Side-chain changes in a minibinder for a Streptomyces glutaredoxin-like protein

The target is a glutaredoxin-like protein from Streptomyces.

Target sequence: MQGTLTMYSTTWCGYCRRLKSQLDREGISYVEINIEEDPQSAAFVEKANNGNQTVPTVLVVPPNGGENIVMTNPSLAQVKQALAI

Starting design, a 70-residue minibinder: SLFSMSKEQRRLFLKLFRAFRKHGLVGNFGSMTKREVEELLRKKLGFSEKEIEAVVENYNEFFDVMAEMQ

All structures and binding effects described here are computed predictions, not experimental measurements.

The first round introduces Lys34Ile in the third helix of the binder, where the lysine lies against Trp12 of the target. The change is predicted to weaken binding, and the starting sequence remains the working design. The variant cannot be placed on the target with confidence. Isoleucine is shorter, branched and uncharged, so the loss could reflect either the reach of the lysine or its charge.

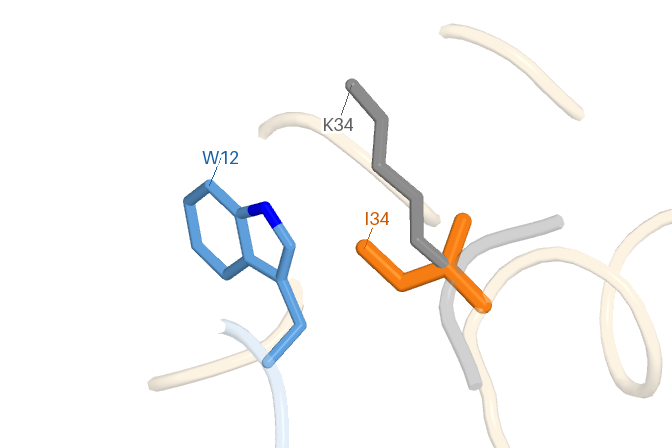
Lys34Ile beside target Trp12, with the old side chain in gray, the new one in orange and the target in blue. Each close-up shows one of several predicted models, with close polar atoms joined by dashes; the discussion ignores those that don't recur across predictions.

The second round makes Ala67Tyr in the fourth helix, replacing an alanine that only grazes target Arg18. Predicted binding is improved, and the variant becomes the working design. Tyr67 packs against Tyr15 and Arg18 of the target helix and forms a hydrogen bond to Arg18. Target Tyr15 also gains hydrogen bonds from the binder's Gly27 backbone and Gln70, along with packing from Ser31, while binder Asp64 loses its salt bridge to Arg18. The large polar ring probably covers a surface that alanine cannot reach.

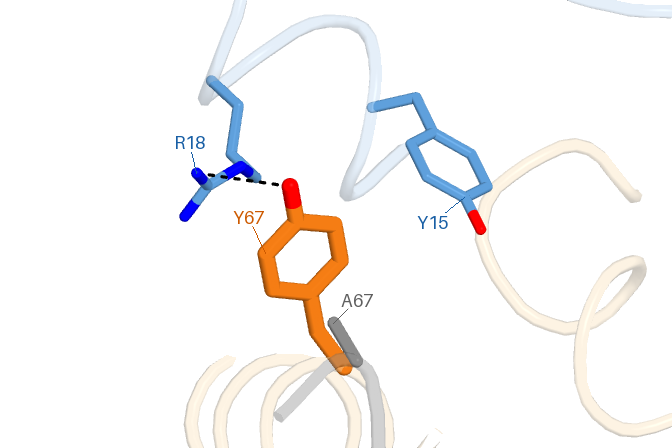
Ala67Tyr with target Tyr15 and Arg18.

Leu45Phe, in the third round, alters a third-helix residue that has no stable contact with the target. The predicted effect is neutral, and leucine is retained. Phenylalanine likewise stays off the interface. A hydrogen bond appears elsewhere, between binder Glu36 and the backbone of target Gln53, without any evident benefit.

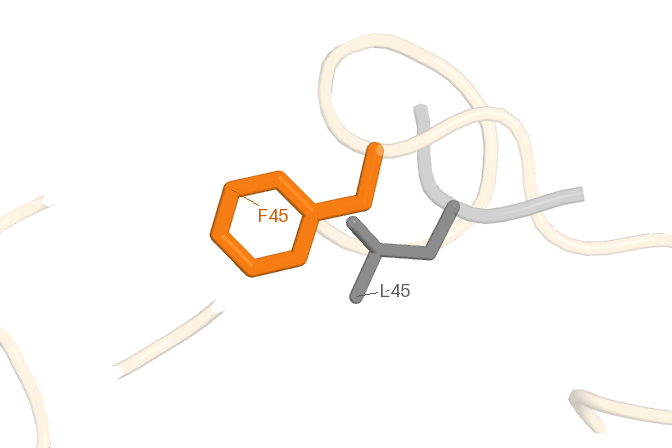
Leu45Phe, with no target residue near enough to be drawn.

The fourth round tests Tyr59Phe. This fourth-helix tyrosine rests on Trp12, Cys13 and Gly14 of the target and forms a hydrogen bond to the Gly14 backbone. The calculation disfavors the change, so Tyr59 stays. No reliable complex is obtained with phenylalanine. Because the two residues differ only by a hydroxyl group, that hydrogen bond is likely to help fix the ring against the target.

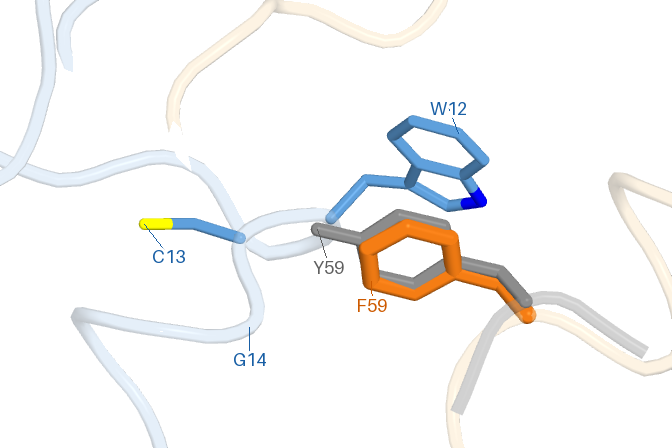
Tyr59Phe with target Trp12, Cys13 and Gly14.

In the fifth round, Asp64Trp replaces a fourth-helix aspartate that forms a salt bridge with target Arg17. Predicted binding is reduced and the change is discarded. The position of the binder becomes uncertain. Tryptophan probably suits this arginine-bearing surface poorly because it removes the complementary charge, although its bulk may also contribute.

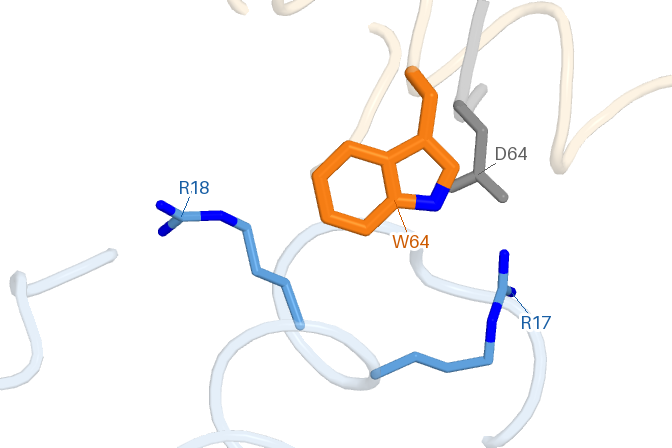
Asp64Trp with target Arg17 and Arg18.

The sixth round applies Tyr67Met to the binder residue that packs against target Tyr15 and Arg18 and hydrogen-bonds to the latter. This is predicted to be deleterious, and the working design keeps its tyrosine. The variant has no well-defined binding mode. Methionine offers neither a flat ring nor a hydroxyl, which suggests that hydrophobic length alone is insufficient here.

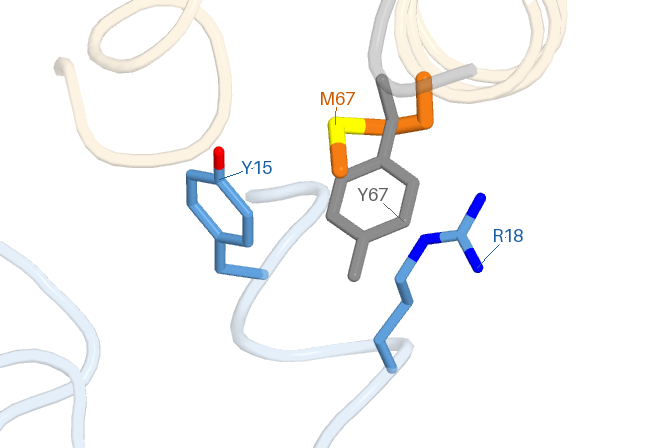
Tyr67Met with target Tyr15 and Arg18.

Tyr67Gly, in the seventh round, removes the same side chain from its place against target Tyr15 and Arg18. The predicted effect is negative, and Tyr67 is again retained. The calculation does not settle on a trustworthy complex. Glycine supplies no side-chain contacts and may also loosen the helix. Tyrosine thus fares better than alanine, methionine or glycine, consistent with a need for a polar aromatic group.

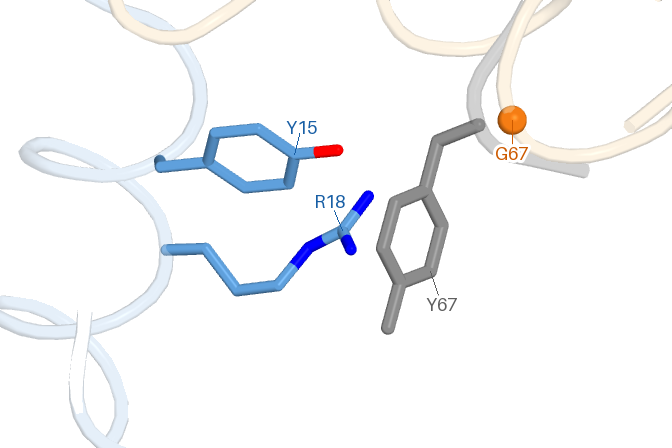
Tyr67Gly with target Tyr15 and Arg18.

The eighth round returns to the binder lysine lying against target Trp12, with Lys34Arg. Predicted binding is essentially unchanged, so lysine is kept. Arginine also packs against the tryptophan. Its acceptance, where isoleucine fares worse, suggests that the site suits a long, positively charged side chain, a type that often interacts well with an indole ring.

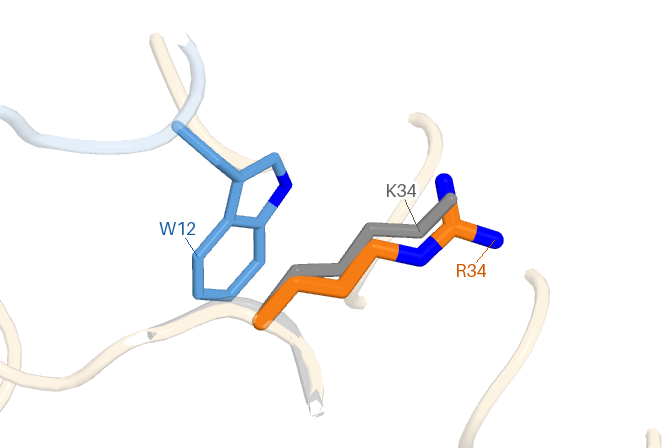
Lys34Arg with target Trp12.

The ninth round makes Val37Leu one turn further along the third helix, where the valine also touches target Trp12. The substitution is predicted to weaken binding and is not carried forward. The leucine variant yields no dependable bound structure. Since both residues are hydrophobic, shape is the likelier cause, and the longer side chain may crowd the space around the tryptophan.

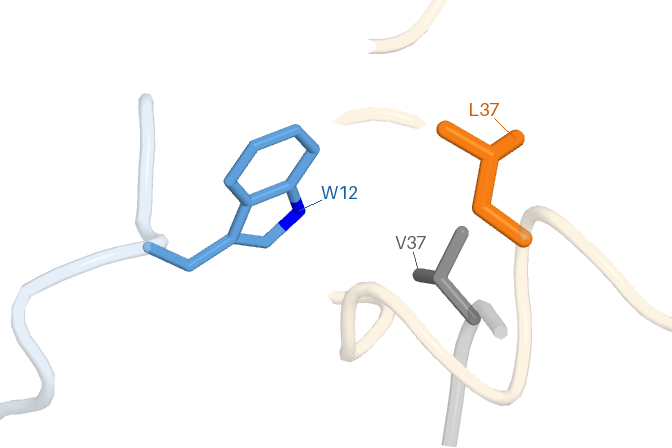
Val37Leu with target Trp12.

In the tenth round, Asp64Glu lengthens the binder side chain that pairs with target Arg17. The change is predicted to be neutral, and aspartate remains. Glu64 forms salt bridges with both Arg17 and Arg18, and binder Glu36 gains a hydrogen bond to the target Gln53 backbone, but binder Tyr67 loses its hydrogen bond to Arg18. These gains and losses may offset one another. Together with the tryptophan result, this points to negative charge mattering more than exact length at position 64.

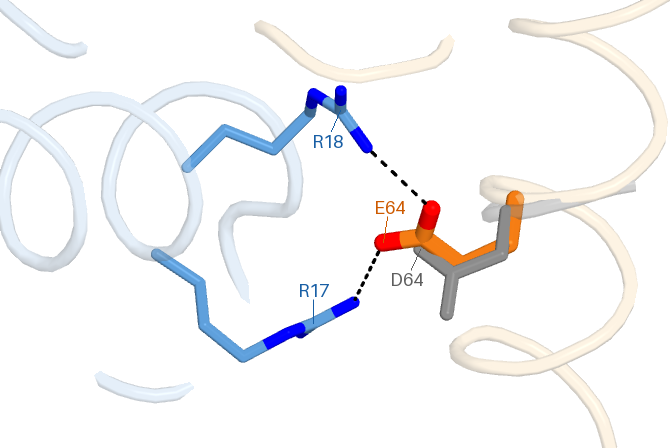
Asp64Glu with target Arg17 and Arg18.

The eleventh round introduces Phe63Tyr in the fourth helix, where the phenylalanine sits against Gly14, Tyr15 and Arg18 of the target. It is disfavored by the calculation, and Phe63 is preserved. The docking of the variant is uncertain. The added hydroxyl may lack room or a hydrogen-bonding partner in this closely packed spot. The binder's positions 59 and 63 therefore appear to have opposite preferences for the same group.

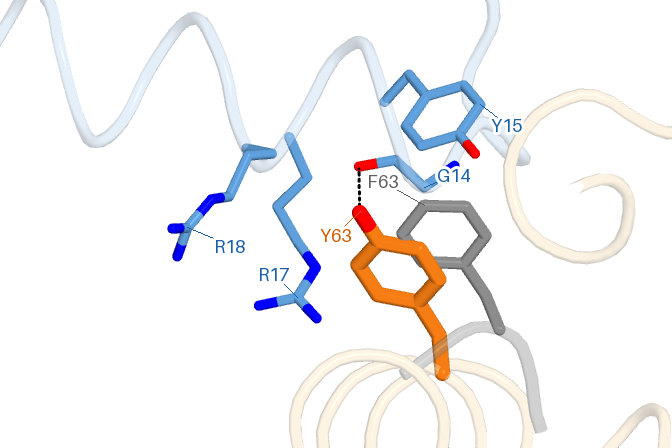
Phe63Tyr with target Gly14, Tyr15, Arg17 and Arg18.

Thr33Ile, in the twelfth round, falls in the loop preceding the binder's third helix. The threonine has only marginal contact with target Thr10, Trp12 and Gln53. The change is predicted to strengthen binding by a large margin and joins Ala67Tyr in the working design. Ile33 packs against Gln53, in a loop of the target. Isoleucine keeps the branching of threonine but is larger and nonpolar, so it probably turns a loose approach into a snug contact without burying a hydroxyl.

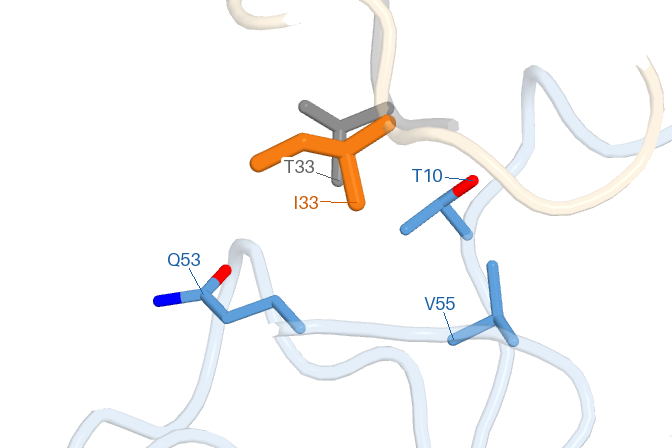
Thr33Ile with target Thr10, Gln53 and Val55.

The thirteenth round reverses the charge of the binder residue lying against target Trp12, with Lys34Glu. Predicted binding is greatly reduced, and lysine stays. Glutamate still packs against the tryptophan, so the contacts alone do not explain the loss. Across lysine, arginine, isoleucine and glutamate, the simplest inference is that positive charge matters here, perhaps through attraction to the electron-rich ring or through interactions within the binder.

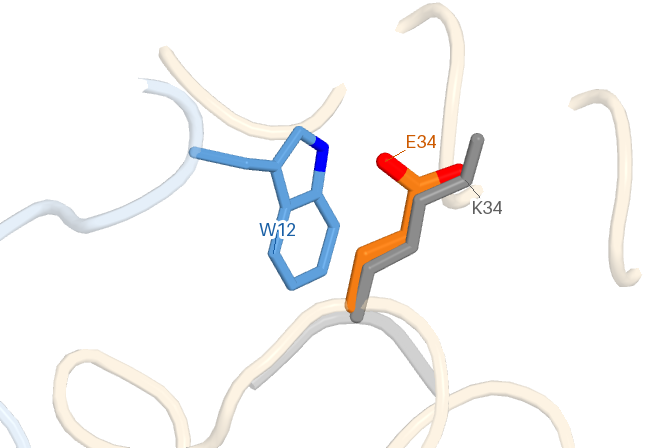
Lys34Glu with target Trp12.

The fourteenth round makes Met5Leu in a loop near the binder's N-terminus, where methionine has no persistent target contact. The calculation shows no appreciable preference, and methionine is kept. Leucine does not engage the target either, as expected of a conservative exchange away from the interface.

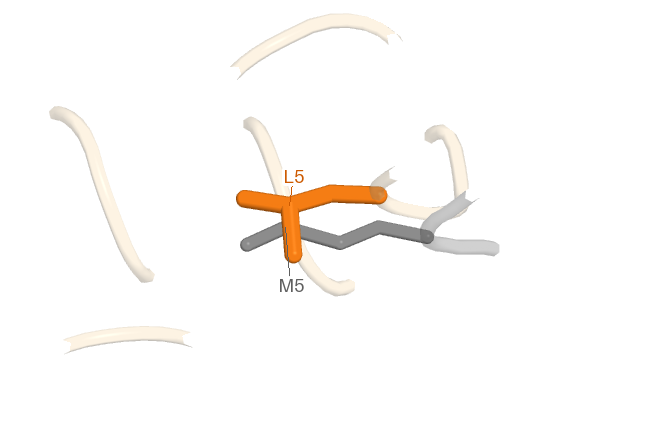
Met5Leu, with no target residue close enough to be shown.

In the fifteenth round, Glu39Asp shortens an acidic side chain in the third helix that makes no lasting contact with the target. Predicted binding is about the same, and the change is not adopted. Aspartate preserves the charge and also stays clear of the target, so side-chain length seems unimportant at this position.

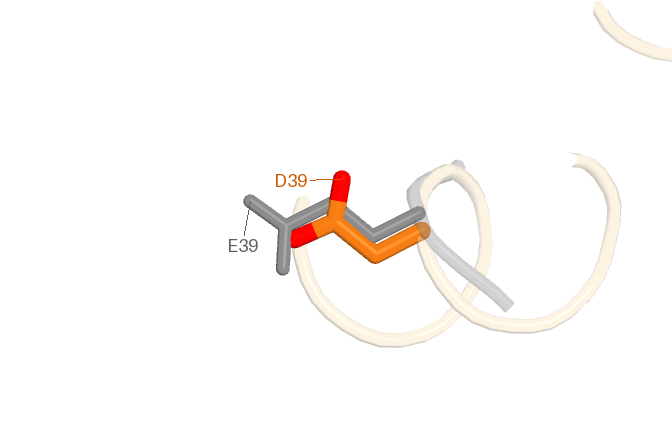
Glu39Asp, with no target residue within drawing range.

The sixteenth round makes Glu36Asp in the same helix, at a glutamate that just brushes target Gln53. The predicted effect is positive, and Asp36 enters the working design. The aspartate has no stable contact with the target, so the contacts do not account for the gain. A shorter side chain might leave more room near binder Ile33 and target Gln53, but this is conjecture.

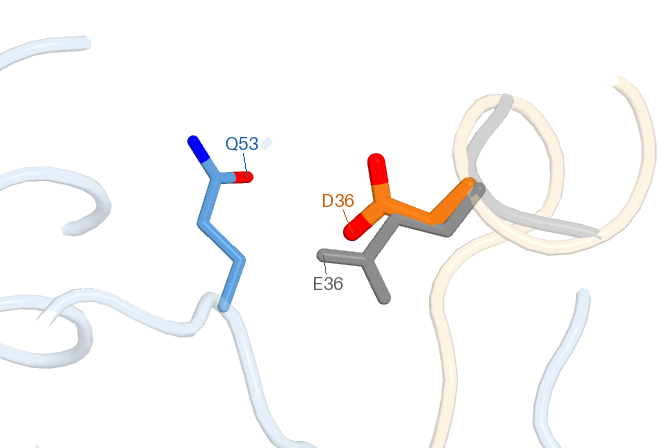
Glu36Asp with target Gln53.

Gly30Asn, in the seventeenth round, adds a side chain to a binder loop residue whose backbone forms hydrogen bonds with the backbone of target Gly14 and Tyr15. The change is predicted to be strongly deleterious, and glycine is retained. No credible bound arrangement emerges. Such close backbone pairing probably leaves little space for a side chain, or requires a loop conformation that glycine adopts most easily.

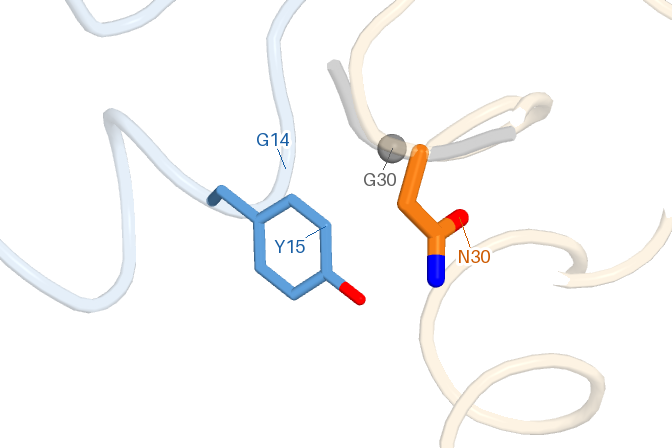
Gly30Asn with target Gly14 and Tyr15.

The best design overall carries Ala67Tyr, Thr33Ile and Glu36Asp. Its predicted binding is far better than that of the starting design, and its interface is modelled with confidence.

Final sequence: SLFSMSKEQRRLFLKLFRAFRKHGLVGNFGSMIKRDVEELLRKKLGFSEKEIEAVVENYNEFFDVMYEMQ

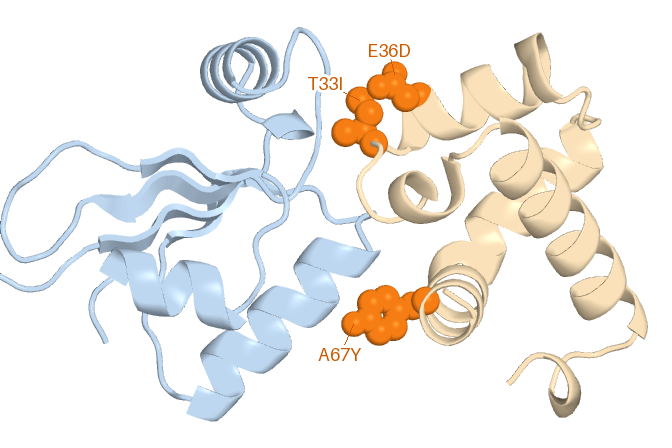
The final complex, with the target in pale blue, the binder in pale orange and the side chains that differ from the starting design as orange spheres.

The predictions favor a binder that closely surrounds the target segment from Trp12 to Arg18. In the binder's loop, they favor glycine at position 30 for backbone pairing with target Gly14 and Tyr15, and a branched nonpolar isoleucine at 33 against target Gln53. Neighboring Ser31 packs against target Tyr15 and pairs with the Val55 backbone, although its importance is untested. Target Trp12 is best served by lysine or arginine at binder position 34 and a compact valine at 37. Aspartate is preferred to glutamate at 36, for reasons that remain unclear.

Along the binder's fourth helix, the predictions favor tyrosine at 59 to bond with the target Gly14 backbone, phenylalanine at 63 against Gly14, Tyr15 and Arg18, either acidic residue at 64 opposite Arg17, and tyrosine at 67 across Tyr15 and Arg18. The changes they advise against are asparagine at 30, loss or reversal of the positive charge at 34, enlargement at 37, removal of the hydroxyl at 59 or its addition at 63, a bulky uncharged residue at 64, and loss of the ring at 67. The substitutions tried away from the interface, at binder positions 5, 39 and 45, offer no predicted advantage.